# A helical minibinder for an ascorbate-specific EIIA protein

This site on the ascorbate-specific PTS system EIIA component from Oceanotoga poses a problem of mixed chemistry. Exposed leucines and tyrosines lie among histidines, lysines and acidic residues, so a binder must cover nonpolar surface while leaving the neighbouring polar groups with either partners or access to water.

The target sequence is: MSGKHYLEAVFLNEIIPLQNIKTNINAENWEQAVRISGELLLKNKSIKENYILKMIENVKKYGPYIVISPGIALAHAESSDDVLKNDISMIILKNGVKFGNKANDPVKIIISFSAKESKSHLKILSKLSEIMDNKDFYKKITNINKSEEIYTFINK

The starting minibinder, 94 residues long, is: SSEAAAEFADYLKENYDDNIEEFIELAEKLREDVSESMIEKYDKILSLLKELADLYREIKDNGEENEESDKEFKRVYRILIKRFAGIFIYSLDQ

All structures here are computed, and every effect on binding reflects a prediction model's assessment of the interface rather than a measurement.

Helices 3 and 4 form most of the starting interface. The binder's Leu48, Leu52, Val76, Ile79 and Leu80 cover the surface around target Leu122 and Leu125, while its Met38, Lys41 and Tyr90 gather at target Tyr62. Each variant is made from, and compared with, the working design, meaning the best design so far.

## Tyr90→Val

With Tyr90→Val, predicted binding is reduced. The tyrosine, near the end of helix 4, lies against target Lys61, Tyr62 and Gly63 and hydrogen-bonds to the backbone of Lys61. Valine has neither the reach nor the hydroxyl to copy this, which may explain the loss, although the model cannot place the variant reliably.

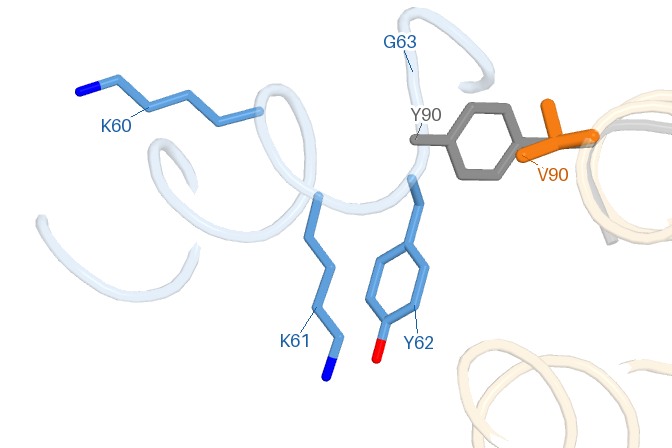
Tyr90→Val is overlaid on the earlier pose near target Lys61, Tyr62 and Gly63, with the old side chain gray, the new one orange and target residues blue. Only one of the repeated predictions is pictured each time, with dashes for its possible hydrogen bonds; the text goes by what most predictions agree on, which may be fewer bonds.

## Lys44→Asn/Glu51→Trp

The pair Lys44→Asn/Glu51→Trp is predicted to be very harmful. In helix 3, Lys44 rests against target Glu78, while Glu51 meets target Ser118, Lys119 and Leu122 and hydrogen-bonds to the Lys119 backbone. No dependable binding geometry emerges for the variant. Removing a positive charge beside an acid could be responsible, as could crowding by the indole.

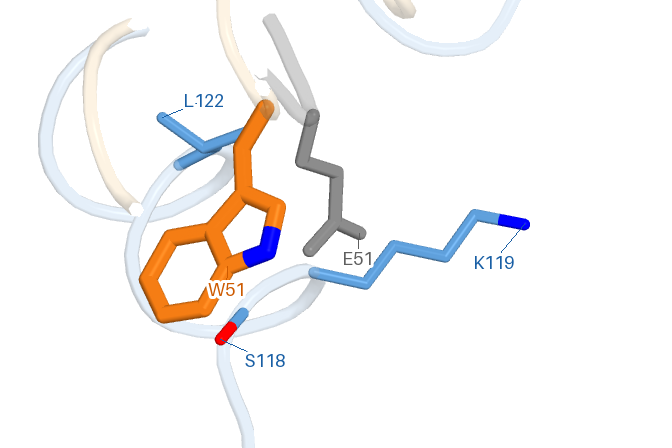
Glu51→Trp is overlaid on the earlier pose beside target Ser118, Lys119 and Leu122.

## Tyr90→Glu

Tyr90→Glu makes the modelled interaction much weaker, and the binder's placement becomes uncertain. Glutamate might seem a match for target Lys61, but the original hydrogen bond is to that residue's backbone. Taken with the valine result, this suggests that the position benefits from a broad ring against target Tyr62 and Gly63.

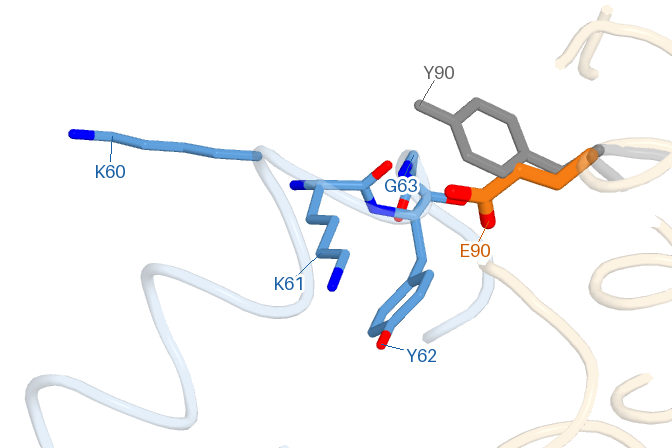
Tyr90→Glu is overlaid on the earlier pose beside target Lys61, Tyr62 and Gly63.

## Leu48→Asn/Arg75→His

With Leu48→Asn/Arg75→His, the design is far less likely to bind, by the model. Leu48 in helix 3 nestles among target Ser118, His121 and Leu122, and Arg75 in helix 4 forms a salt bridge with target Asp133. Asparagine is polar, and histidine is short and mostly neutral, so either could undo a useful contact. The predicted complex is too uncertain to show which.

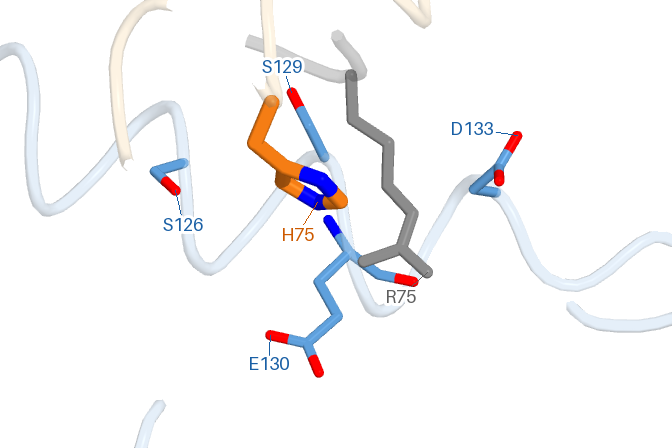
Arg75→His is shown with target Ser126, Ser129, Glu130 and Asp133.

## Glu68→Leu

Glu68→Leu greatly improves predicted binding. The glutamate, in the loop before helix 4, touches target Phe11 but sits close to the like charge of target Glu130. Leucine only grazes target Ser126, so relief of repulsion is a likelier explanation than new hydrophobic burial.

The binder also shifts. Its Lys41 and Ile87 settle against target Tyr65, and its Glu67 forms a salt bridge with target Lys119. In exchange, Glu51 and Glu72 lose their hydrogen bonds to the target, and Leu80 leaves target Leu125. This variant becomes the working design.

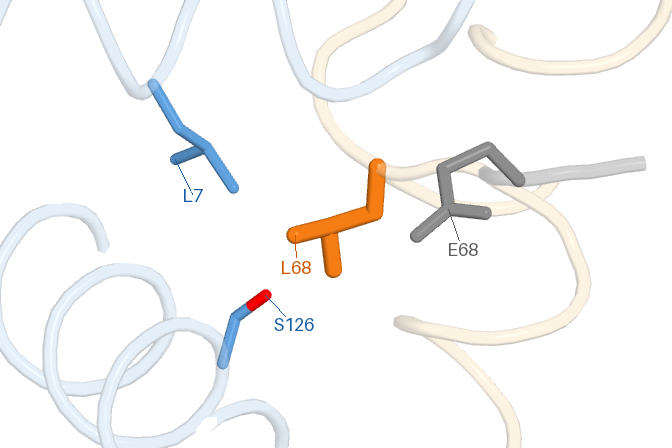
Glu68→Leu is shown near target Leu7 and Ser126, with the old binder superimposed on the new pose.

## Asn62→Gln

Asn62→Gln is predicted to destabilize the complex. Neither amide, at the end of helix 3, makes a lasting contact with the target, so there is no direct explanation. Elsewhere, binder Tyr90 gains contact with target Pro64, while the salt bridge from binder Glu67 to target Lys119 disappears.

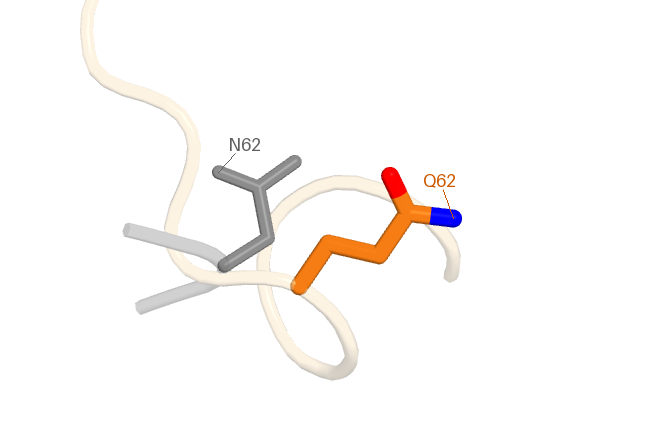
Asn62→Gln is shown with no target residue near enough to draw.

## Ser69→Thr

After Ser69→Thr, the modelled interaction gets much weaker. The loop serine has no persistent partner, whereas threonine touches target Lys119 with the binder in a different orientation. The added β-branch may alter the shape of the loop, and a new contact evidently need not mean a better interface.

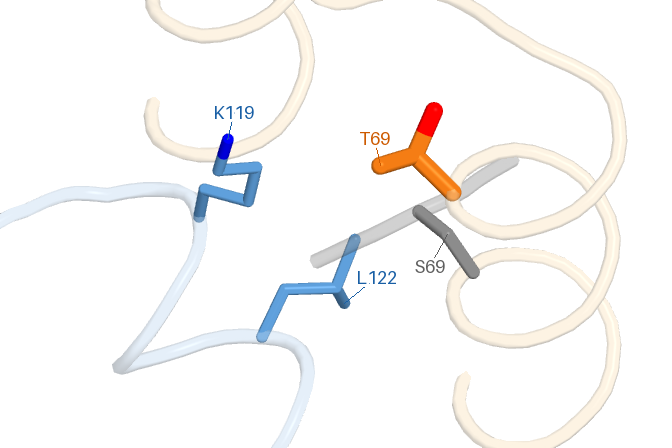
Ser69→Thr is shown near target Lys119 and Leu122, with the old binder superimposed on the new pose.

## Arg75→Ile/Tyr90→His

Arg75→Ile/Tyr90→His sharply reduces predicted binding and leaves the binder without a trustworthy placement. Isoleucine cannot reproduce the arginine's salt bridge with target Asp133, and histidine offers a smaller, more polar ring to target Tyr62 and Gly63. Both ends of helix 4 may therefore lose their hold, though the effects cannot be separated.

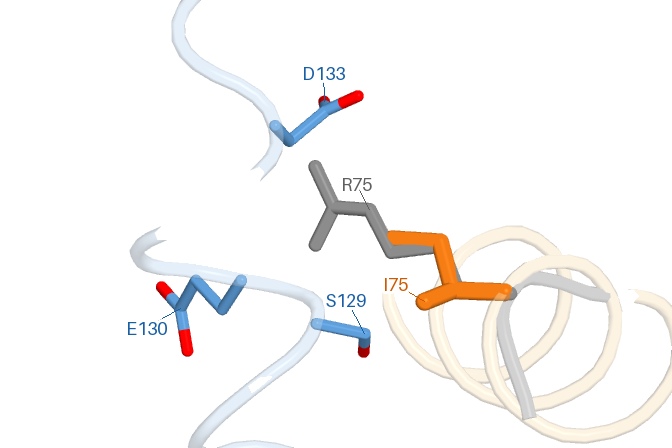
Arg75→Ile is overlaid on the earlier pose beside target Ser129, Glu130 and Asp133.

## Met38→Arg/Glu65→Tyr

Together, Met38→Arg/Glu65→Tyr are predicted to destabilize the complex severely. Met38 in helix 3 leans on target Tyr62, while Glu65 in the loop has no regular contact. The model does not settle on a convincing complex for the variant. Repulsion between the new arginine and target Lys61 is plausible, but so is an effect on the loop.

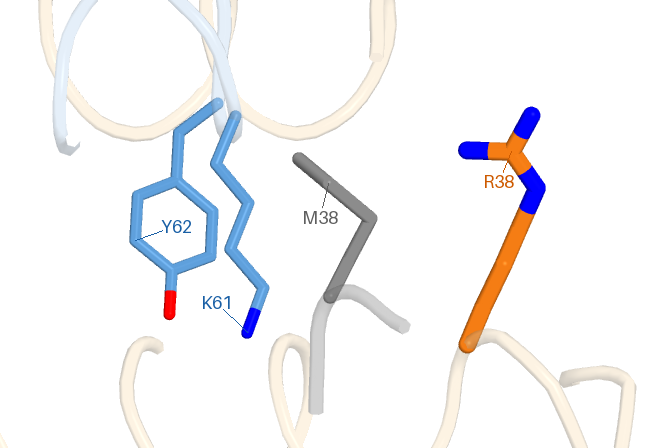
Met38→Arg is overlaid on the earlier pose beside target Lys61 and Tyr62.

## Leu52→Tyr/Lys71→His

Leu52→Tyr/Lys71→His makes binding much less likely, by the model. Tyrosine in helix 3 keeps the leucine's contact with target Leu122, and histidine in helix 4 brushes target Asp133 as lightly as lysine does. Binder Glu67 loses its salt bridge with target Lys119, but the contacts otherwise do little to explain so large a decline.

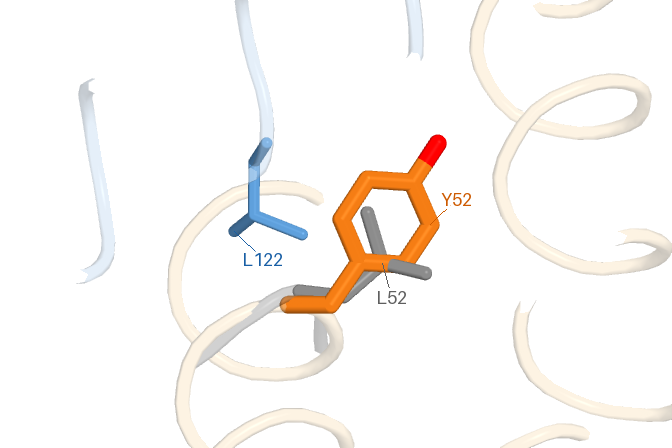
Leu52→Tyr is shown beside target Leu122.

## Glu72→Gln/Lys82→Met

For Glu72→Gln/Lys82→Met, both in helix 4, predicted binding is greatly reduced. Glutamine removes a negative charge near target Glu130 and hydrogen-bonds to the backbone of target Ser126, which looks favourable. Methionine, however, gives up the lysine's hydrogen bond to the backbone of target Ile68 and lies against target Tyr65 instead.

As the binder shifts, its Ser2 leaves target Asn101 and Lys102, and its Lys41 no longer hydrogen-bonds to target Tyr65. These losses may outweigh any relief of repulsion.

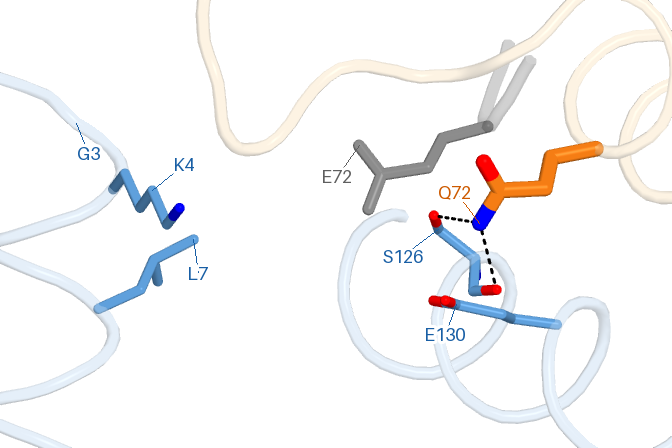
Glu72→Gln is shown with target Gly3, Lys4, Leu7, Ser126 and Glu130.

## Met38→Ser/Asn66→Ser

The pair Met38→Ser/Asn66→Ser is predicted to be helpful. Ser38 only skims target Tyr62, on which methionine rests, and loop position 66 has no lasting contact before or after. The contacts do not account for the gain, though they suggest that the bulk of methionine is dispensable. Both mutations join Leu68 in the working design.

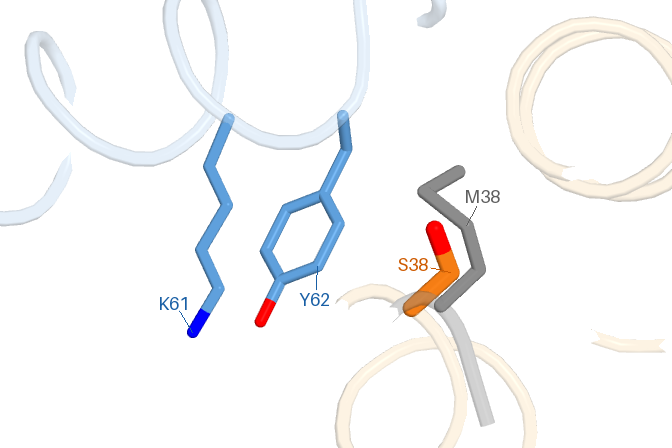
Met38→Ser is shown beside target Lys61 and Tyr62.

## Arg83→Thr/Tyr90→Val

Arg83→Thr/Tyr90→Val greatly weakens the modelled interaction. Arg83 reaches from helix 4 to hydrogen-bond with target His121 and lie along target Leu125, whereas threonine keeps neither contact. Val90 retains target Tyr62 but trades Gly63 for Tyr65. Binder Ser2 also loses its partners, and a new salt bridge from binder Lys71 to target Asp133 does not compensate. Since Val90 alone is unfavourable in the starting design, both mutations may contribute.

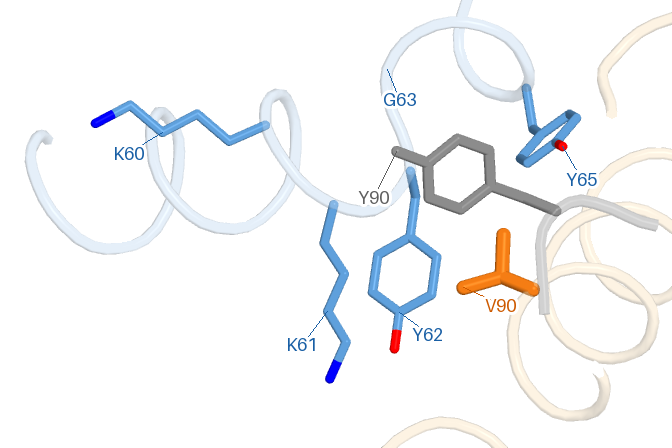
Tyr90→Val is shown with target Lys61, Tyr62, Gly63 and Tyr65.

## Leu52→Glu/Lys82→Tyr

Leu52→Glu/Lys82→Tyr is predicted to be highly harmful. The binder adopts a different pose, in which position 52 has left target Leu122 and only approaches target Tyr65 and His76. Tyr82 makes glancing contact with target Ile68, without the lysine's hydrogen bond. A carboxylate probably suits the leucine surface poorly, and a rigid ring may be a poor substitute for a flexible amine.

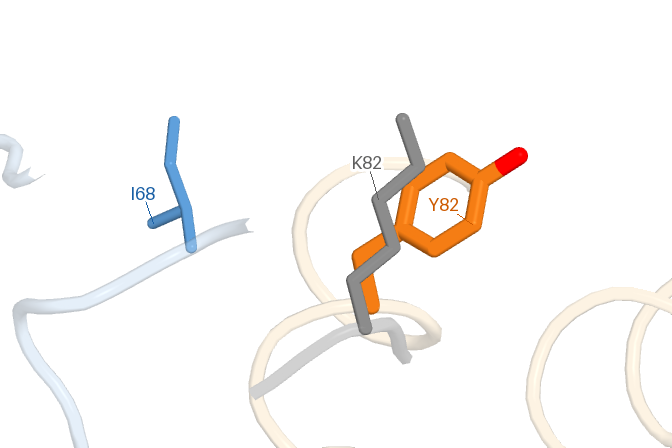
Lys82→Tyr is shown near target Ile68, with the old binder superimposed on the new pose.

## Lys41→Arg/Leu55→Tyr

With Lys41→Arg/Leu55→Tyr, both in helix 3, predicted binding falls steeply. Arginine stays against target Tyr62 and Tyr65 but lacks the lysine's hydrogen bond to Tyr65, and binder Lys82 loses its packing against target Ile68. Fuller contact between position 55 and target Lys119 does not make up the difference, nor does a new hydrogen bond from binder Glu51 to target Ser118. Geometry may matter as well as charge at position 41.

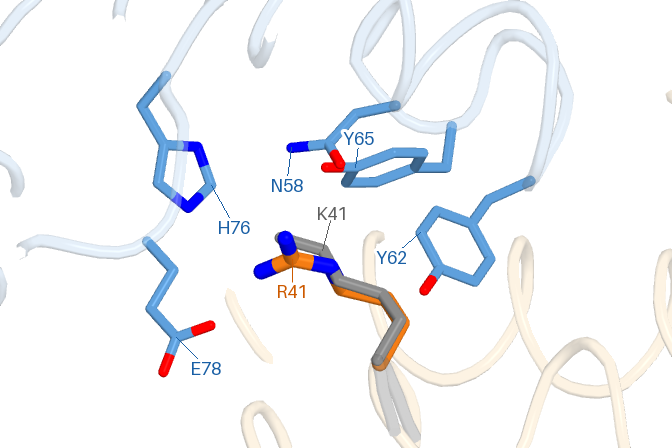
Lys41→Arg is shown among target Asn58, Tyr62, Tyr65, His76 and Glu78.

## Glu67→Tyr/Ile87→Val

Glu67→Tyr/Ile87→Val is predicted to stabilize the complex. At this stage, Glu67 in the loop pairs with target Lys123. Tyrosine instead lies along target Lys119 and Lys123, hydrogen-bonding to the backbone of the former and, through its own backbone, to the latter. Binder Glu72 takes over the salt bridge with Lys123 and meets target Ser126, while binder Leu52 leaves target Leu122.

In helix 4, Val87 preserves the isoleucine's contact with target Tyr65. The visible gains cluster near the loop, but neither mutation is tested alone. Both enter the working design.

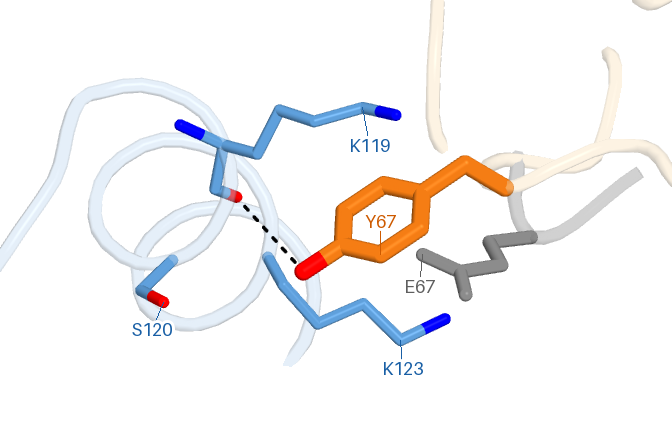
Glu67→Tyr is shown with target Lys119, Ser120 and Lys123.

## Leu48→Gln/Leu55→Glu

Leu48→Gln/Leu55→Glu leaves the design less likely to bind, by the model. Gln48 makes only marginal contact with target His121 and Leu122, where leucine fits closely, and Glu55 loses the light touch on target Lys119 and Leu122. Binder Glu51 and Val76 gain contacts, but binder Tyr67 loses its hydrogen bond to the Lys119 backbone. Poorer nonpolar coverage of this target helix is a reasonable explanation.

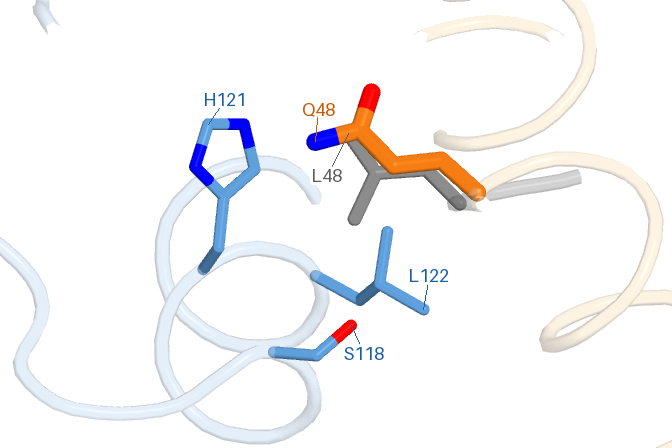
Leu48→Gln is shown with target Ser118, His121 and Leu122.

## The final design

The best design carries Met38→Ser/Asn66→Ser/Glu67→Tyr/Glu68→Leu/Ile87→Val. Its predicted binding is greatly improved over the start, and its interface is modelled with confidence.

Its sequence is: SSEAAAEFADYLKENYDDNIEEFIELAEKLREDVSESSIEKYDKILSLLKELADLYREIKDNGEESYLSDKEFKRVYRILIKRFAGVFIYSLDQ

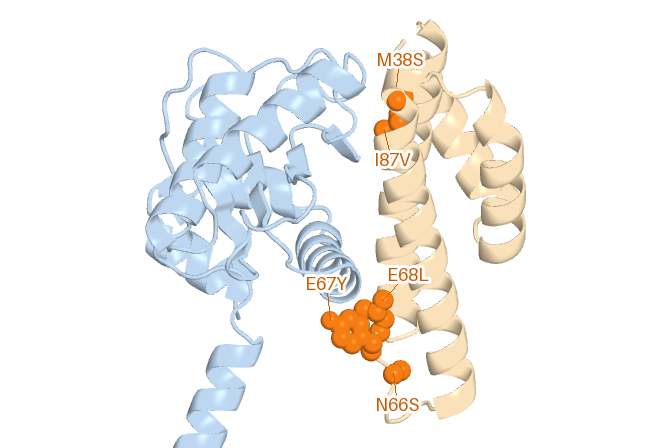
The final complex is shown with the target pale blue, the binder pale orange and the side chains that differ from the start as orange spheres.

## What this target wants from a binder

The predictions favour a nonpolar centre, with binder Leu48, Val76 and Ile79 covering the region of target Leu122 and Leu125. Long, positively charged side chains surround it: Lys41 reaches target Tyr65 and Glu78, Arg75 pairs with target Asp133, Lys82 bonds to the backbone of target Ile68, and Arg83 bonds to target His121. Their individual importance is inferred from contacts and paired mutations. The evidence is more direct at binder position 90, where tyrosine is preferred to valine or glutamate against target Tyr62 and Gly63.

In the binder's loop, the model favours uncharged leucine over glutamate at position 68, near target Glu130, and serine over threonine at 69. Tyrosine at 67 appears to suit the target's Lys119 and Lys123, while small side chains suffice at 38 and 87.

The predictions argue against polar replacements for the leucines of helix 3 and against exchanging the basic residues that hydrogen-bond to the target. They also give no support to added bulk on helix 3, since every variant with a new aromatic ring at binder position 51, 52 or 55 fares much worse, albeit always alongside another mutation.